Student: The target is a TonB C-terminal domain-containing protein from Xanthomonadaceae.

Target sequence: MGFDQAKTLADENEASLSKETKSRLLQAQGNALGSAMTTCGRPGMDLSAFSVVFSLNADGSVAESWRKGETPLAQCVHQAISAYGLAGQWPTPFYTSIELSFNKP

Starting nanobody, numbered sequentially: QVQLQESGGGLVQPGGSLRLSCAASGFTVKDSQMSWVRQAPGEGREWVSVINGEDDDKYYVDSVKGRFTIARDNVKNTLYLLMDSLKSDDTAVYYCAKMTRESGKWTILYWGQGTQVTVSS

Co-folded model of the target and the binder:
């Protein structure tokens, strides 16, 4: 399965969630990103946008993952979130995506 | 319209303290994931700290753990960075940033103008 197919599954899965589960997903993603950016967001990183898709086990550990973006920041964030997980209770298999972009001052 | 304005920087001696402020308008700090990001002279940006809007979870780069505290005042709609035990390596322009998720995208939107912190003997 390639990135584009995984991303389509993530969009479909996220669209089917209840409001409560979407809120928990947003919170889990926010926590994973907070950890990843303070780990990976170092001087000299190329801030080009990138996307990652994760398939999650029921507890939110990462089963599989896909990345679109080859900068060192994209690679670091992909690895950091894969290790951190998206803690929660999820349908299985559950696909979700994190697309990250940066607006400059 | 979303706007961020940083203030509170200045010149301090090593070991000193500062409190940076980021006054926000056009959105509610309480509900937002927000960051402090710094840029030292001649270097790229470094994520110093992140606060998660809903659960108030806080994240710090290792070099500032135990010295810096991110906080917010929901009444004043203001984000803070409390900086203690300052070192010369903390010299940088400090920016406030807002993180937003829409349609599966996390975007760091809206950087302020920055506030200069200089730590020098």
């Amino acid at each position: 399965m390639g990135f584009d197919q995984a991303k389509t599954l993530a969009d479909e899965n996220e669209a089917s969630l209840s409001k409560e589960t979407k809120s928990r997903l947003l919170q889990a993603q926010g926590n994973a990103l907070g950890s990843a950016m303070t780990t990976c967001g170092r001087p000299g990183m190329d801030l080009s946008a990138f996307s990652v898709v994760f398939s999650l086990n029921a507890d939110g550990s990462v089963a599989e993952s896909w990345r679109k973006g080859e900068t060192p920041l994209a690679q670091c964030v992909h690895q950091a979130i894969s290790a951190y997980g998206l803690a929660g209770q999820w349908p299985t298999p559950f696909y979700t995506s994190i697309e990250l972009s940066f607006n400059k001052p | 319209q979303v706007q961020l304005q940083e203030s509170g920087g200045g010149l301090v001696q090593p070991g000193g303290s500062l409190r940076l402020s980021c006054a926000a308008s056009g959105f509610t700090v309480k509900d937002s994931q927000m960051s402090w990001v710094r840029q030292a002279p001649g270097e790229g940006r470094e994520w110093v700290s992140v606060i998660n809007g809903e659960d108030d979870d806080k994240y710090y780069v290792d070099s500032v753990k135990g010295r810096f505290t991110i906080a917010r005042d929901n009444v004043k709609n203001t984000l803070y960075l409390l900086m203690d035990s300052l070192k010369s390596d903390d010299t940088a322009v400090y920016y406030c940033a807002k993180m937003t998720r829409e349609s599966g995208k996390w975007t760091i939107l809206y950087w302020g103008q920055g506030t200069q912190v200089t730590v020098s003997s």

Tutor: The structures and binding effects here are model predictions, so experiments might show something different.

Student: What do V50N, N52L and D57S do in the binder's CDR2?

Tutor: Computed binding goes down sharply. V50 sits against target G34, N52 hydrogen-bonds to target N31, and D57 grazes it. The candidate has no reliable pose, so the cause is unclear.

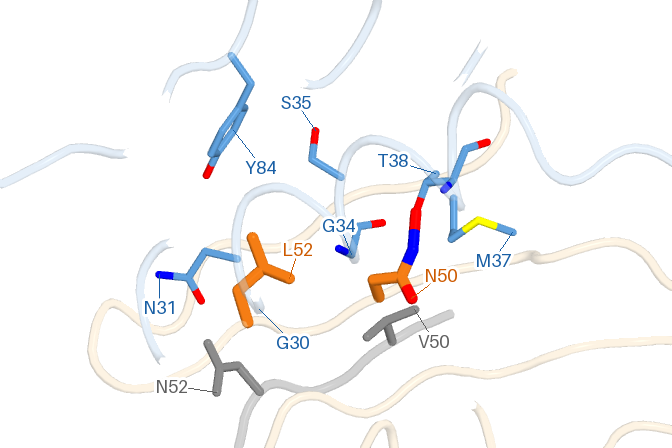
N52L and V50N near target N31 and G34, with old side chains gray, new ones orange and target residues blue. The close-ups each come from a single predicted structure, whose polar contacts are dashed; the description keeps to bonds found in a majority of the models.

Student: And W106F, in CDR3?

Tutor: Predicted binding is greatly reduced. Phenylalanine keeps the backbone bonds to target E99 and S101 and still touches L33, but loses target L26, Q29 and G30. Tryptophan's larger ring and its hydrogen bond to Q29 probably both matter.

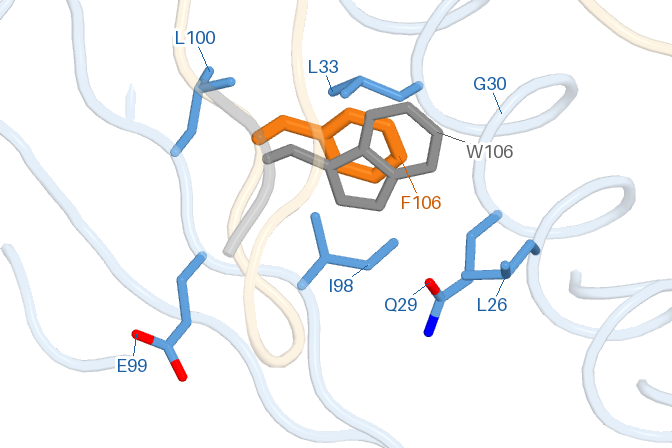
W106F among target L26, Q29, G30 and L33.

Student: What about N52D, E54S, W106R and T107S?

Tutor: This candidate comes out far behind in the prediction and cannot be placed reliably. Losing the tryptophan is a plausible cause, though the side chains bonding to target N31 and S101 change too.

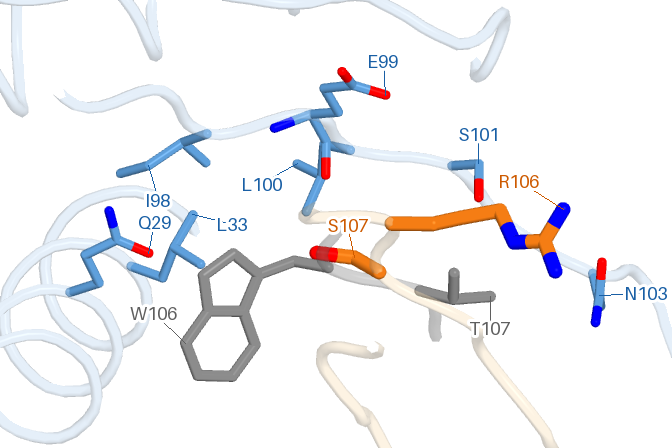
W106R and T107S, overlaid on the earlier pose, near target Q29, L33 and S101.

Student: How does Q33L in CDR1 fare?

Tutor: Predicted binding is improved, making this the working design. Leucine gives up a hydrogen bond to target G30's backbone but still rests against it, as binder N52 now does. A nonpolar side chain may better cover the flat patch that glycine leaves on the helix.

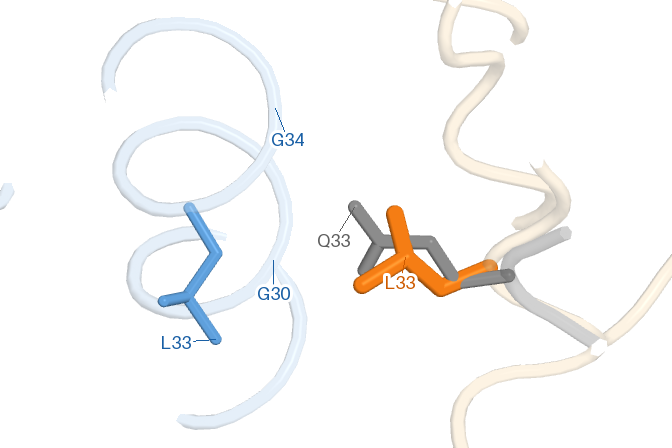
Q33L beside target G30, L33 and G34.

Student: What about L33F, N52I, E54T and K105Y?

Tutor: Computed binding goes down. F33 and Y105 keep their predecessors' contacts, and T54 stays peripheral. Isoleucine cannot reproduce N52's hydrogen bonds to target Q27 and N31, which may explain the loss.

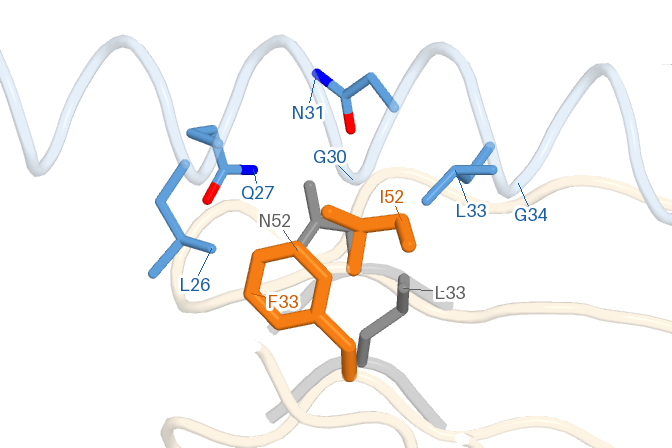
N52I and L33F near target Q27, G30 and N31.

Student: And E54Q, Y59L and R101L?

Tutor: Together they are predicted to weaken binding greatly. Q54 gains contact with target Q27, but L59 loses target N31, T38 and Y84, while L101 loses the salt bridge to target E14 and the bond to Q29. Leucine probably offers too little at these partly polar sites.

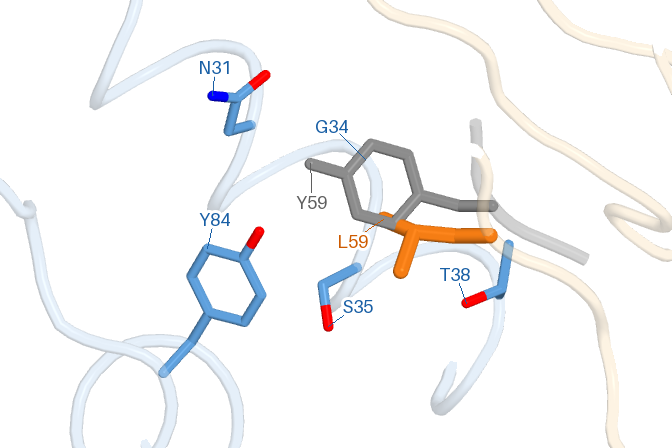
Y59L near target N31, T38 and Y84.

Student: What happens with N52I, R101K, G104P and L109P?

Tutor: Predicted binding is sharply reduced. P104 gains a backbone bond to target E99, but N52's hydrogen bonds vanish, and K101, although still positive, misses target E14. The prolines may also strain CDR3.

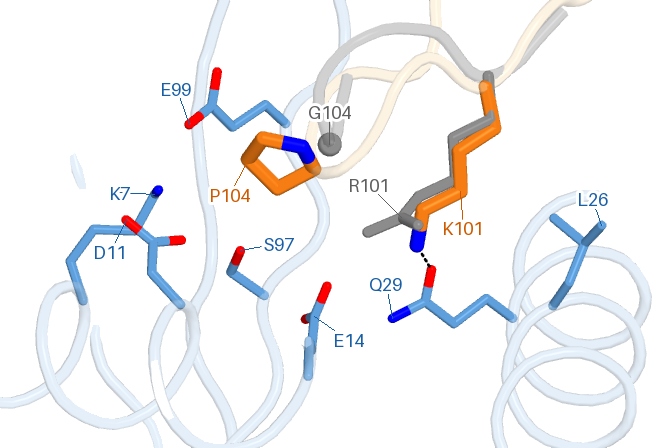
R101K and G104P near target E14, Q29 and E99.

Student: How about D55G, D57R, M99I and I108V?

Tutor: Predicted binding is essentially unchanged. Several CDR2 hydrogen bonds to target Q27 and N31 disappear, perhaps partly offset by a new one from binder E54 to Q27. I99 loses target L100, while V108 preserves the backbone bonds to target S101 and N103.

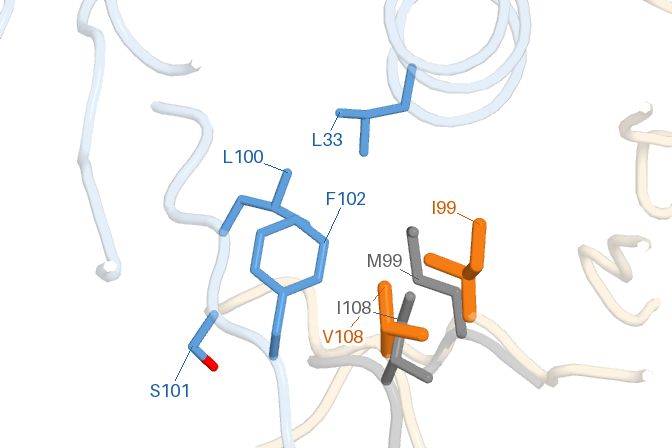
I108V and M99I near target L100, S101 and F102.

Student: What does G104S do alone?

Tutor: It is predicted to be neutral. Serine adds a backbone bond to target E99, and binder R101 reaches the backbone of target S97, so extra hydrogen bonds need not bring a gain.

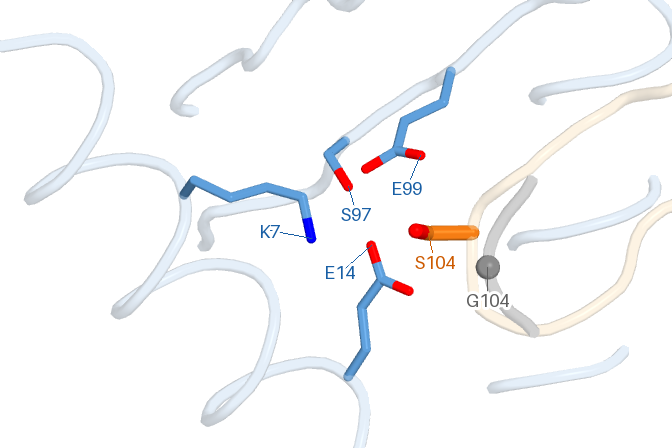
G104S beside target S97 and E99.

Student: And Y59G?

Tutor: That swap is predicted to be deleterious. Tyrosine lies across target G34, S35 and T38 and hydrogen-bonds to N31 and Y84, whereas glycine only brushes T38. Leaving that helix surface uncovered is the likely cost.

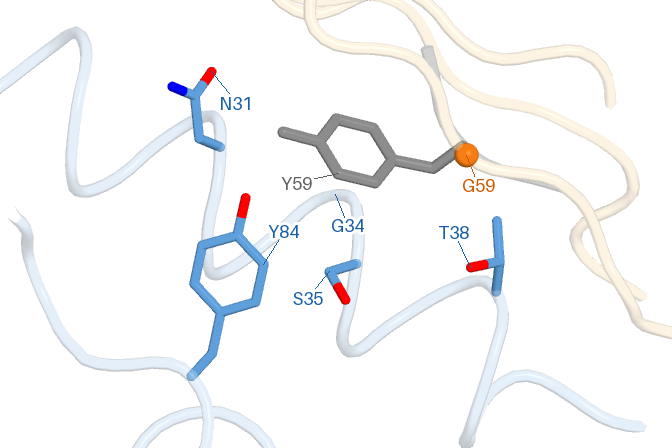
Y59G facing target G34, S35, T38 and Y84.

Student: What about N52D, R101Y and T107I?

Tutor: Computed binding goes down steeply. D52 loses the bonds to target Q27 and N31, Y101 those to target E14 and Q29, and I107 the one to target S101. New packing against target K22 and N103 apparently cannot compensate.

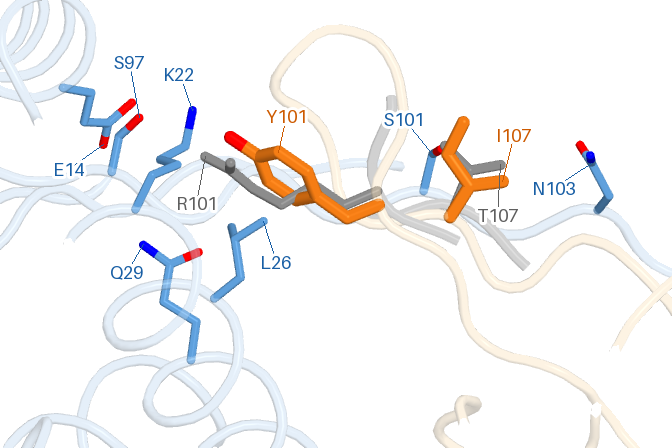
R101Y and T107I near target E14, K22, S101 and N103.

Student: How do Y59R, I108V and L109F fare?

Tutor: They come out about level in the prediction. Arginine keeps most of tyrosine's footprint, including the bond to target Y84, suggesting that a long side chain with a polar tip can substitute. V108 still meets target F102, and F109 leans on target N103.

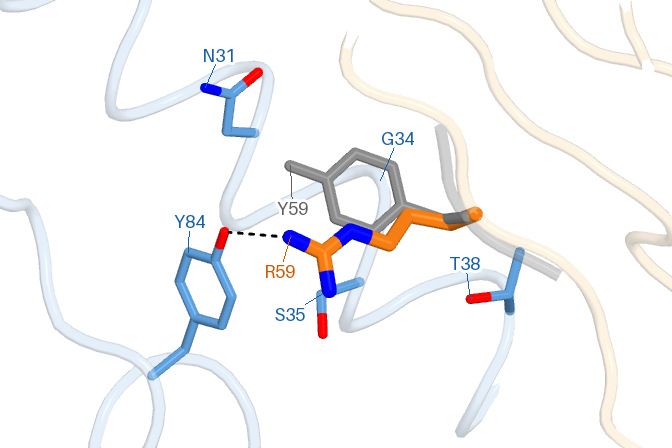
Y59R beside target S35, T38 and Y84.

Student: And K105H?

Tutor: Computed binding holds steady. Histidine lies against target E99 as lysine does, so a full positive charge seems unnecessary there.

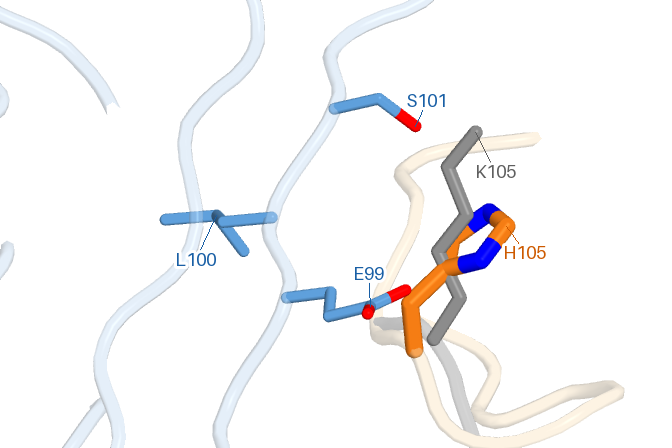
K105H next to target E99.

Student: What about E54D, Y59R and L109E?

Tutor: The combination is predicted to be neutral. R59 again bonds to target Y84, D54 touches target Q27, and E109 only skims target N103, as leucine does.

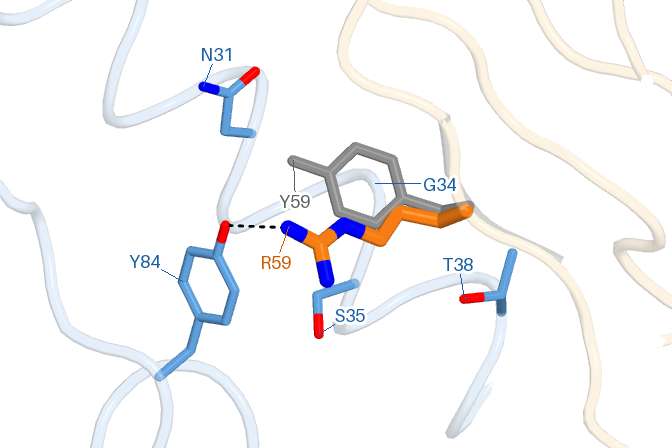
Y59R near target N31, G34 and Y84.

Student: What comes of L33Q, E54R and I108V?

Tutor: This candidate falls behind in the prediction. Q33 regains its bond to target G30, R54 contacts target Q27, and V108 keeps isoleucine's contacts. Undoing the earlier leucine swap is the likeliest cause.

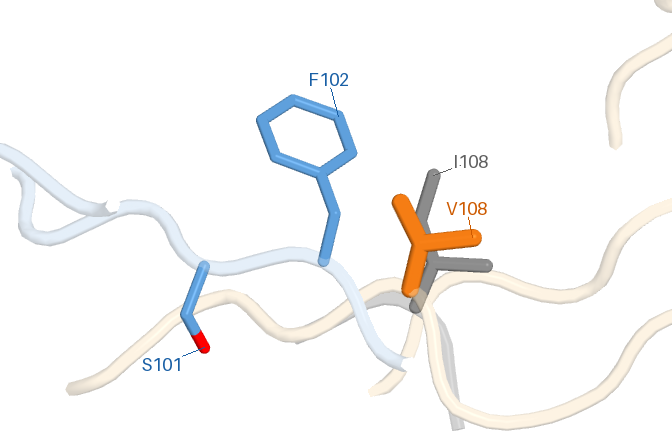
I108V beside target S101 and F102.

Student: And D55S, Y59H, G104R and I108L?

Tutor: Predicted binding stays about the same. H59 retains much of the helix contact, S55 bonds to target N31, and L108 keeps the backbone pairing. R104 adds salt bridges to target D11 and E14, and the contacts don't explain why no gain follows.

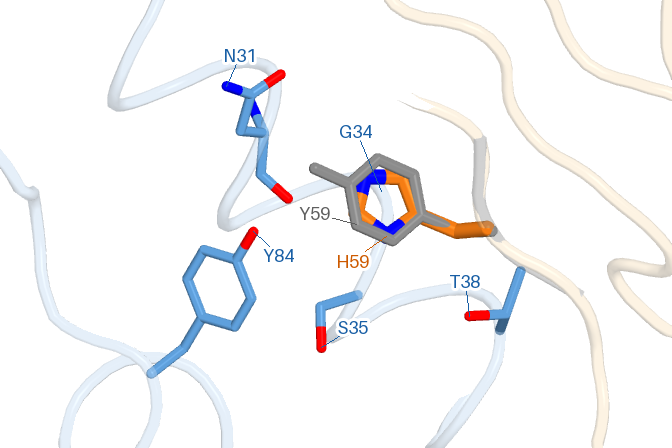
Y59H near target N31, G34, S35 and T38.

Student: How about D57N, G104S and L109D?

Tutor: Computed binding goes up, and this becomes the working design. S104 bonds to both the backbone and side chain of target E99. N57 touches target N31 without the former hydrogen bond, and D109 remains marginal. Since G104S alone is predicted to be neutral, the gain seems to need the other swaps.

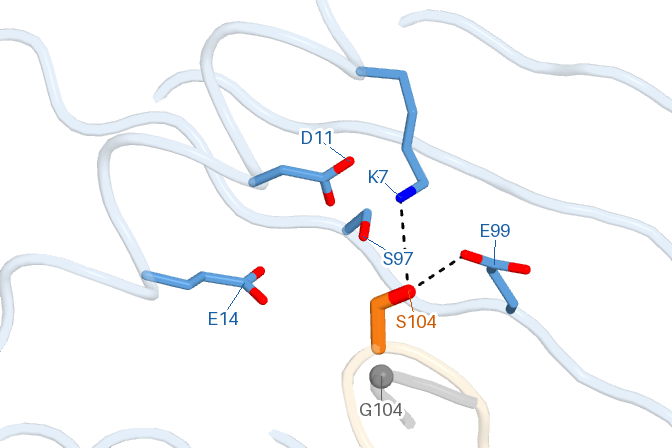
G104S near target E14, S97 and E99.

Student: What about G53A, E54G, M99T and I108V?

Tutor: They are predicted to strengthen binding and are carried forward. A53's backbone bonds to target Q27, although G54 nearly lets go of it and T99 loses target L33. V108 keeps its pairing, N57 now bonds to target N31, and D109's backbone to target N103. The loops may settle better, but no single swap can be credited.

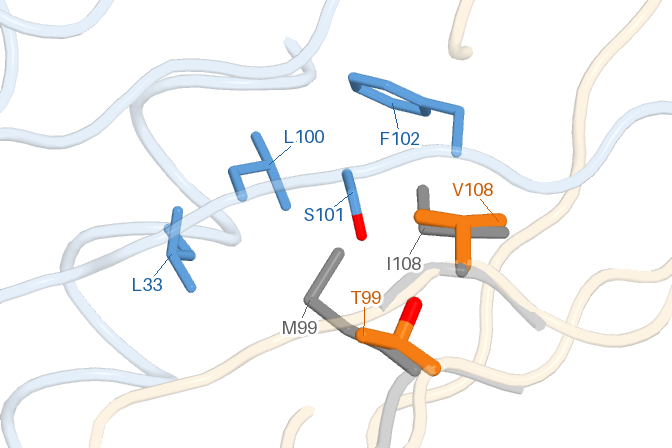
I108V and M99T near target L33, L100 and F102.

Student: And N52Y, G54S, W106G and T107Q?

Tutor: Predicted binding is greatly reduced, with no dependable pose. Glycine removes the ring lying against target Q29, G30 and L33, a probable cause, though the bonding side chains of N52 and T107 are replaced as well.

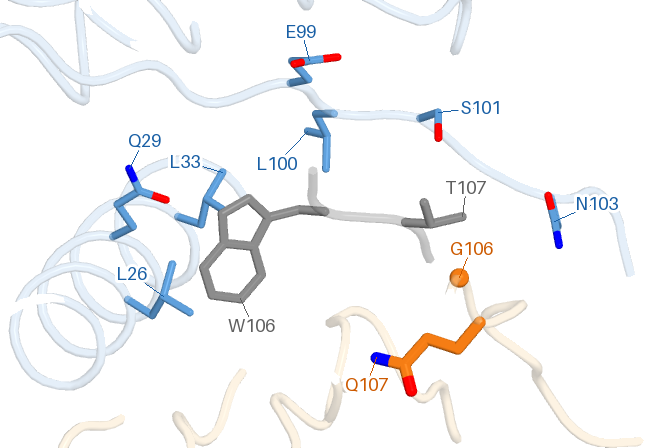
W106G and T107Q, overlaid on the earlier pose, near target Q29, L33 and S101.

Student: Which design is best overall?

Tutor: The one carrying Q33L, G53A, E54G, D57N, M99T, G104S, I108V and L109D, which comes out far ahead of the start in the prediction, with a confidently modelled interface.

Final sequence: QVQLQESGGGLVQPGGSLRLSCAASGFTVKDSLMSWVRQAPGEGREWVSVINAGDDNKYYVDSVKGRFTIARDNVKNTLYLLMDSLKSDDTAVYYCAKTTRESSKWTVDYWGQGTQVTVSS

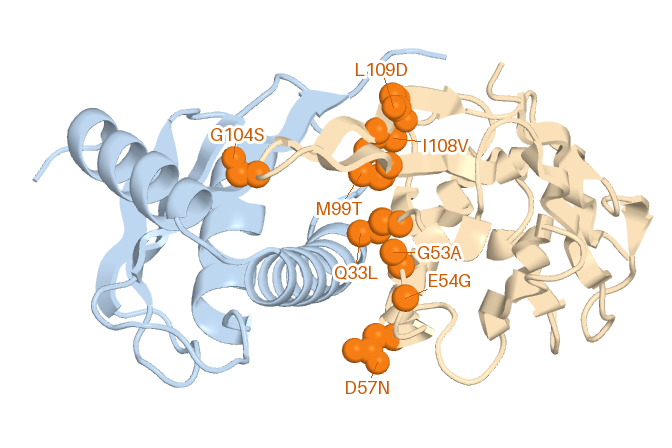
The final complex, with the target pale blue, the binder pale orange and side chains that differ from the start as orange spheres.

Student: So what does this target want from a binder?

Tutor: The predictions favor a CDR3 that pairs its backbone with target E99, S101 and N103 while setting W106 against the helix at Q29 to L33. Even phenylalanine falls well short at 106. Binder position 108 accepts isoleucine, valine or leucine against target F102, and 105 and 109 allow some variety.

Along that helix, they favor leucine over glutamine at binder 33, asparagine at 52 bonding to target Q27 and N31, and a large side chain with a polar group at 59: tyrosine, or arginine or histidine in the combinations seen. The binder's framework residues W47 and W111 add packing on target M37, F102 and P105, though neither is varied.

They argue against shrinking W106 or stripping Y59 to glycine. Every candidate replacing binder N52, R101 or T107 also falls behind, so those polar side chains look worth keeping, although none is swapped alone.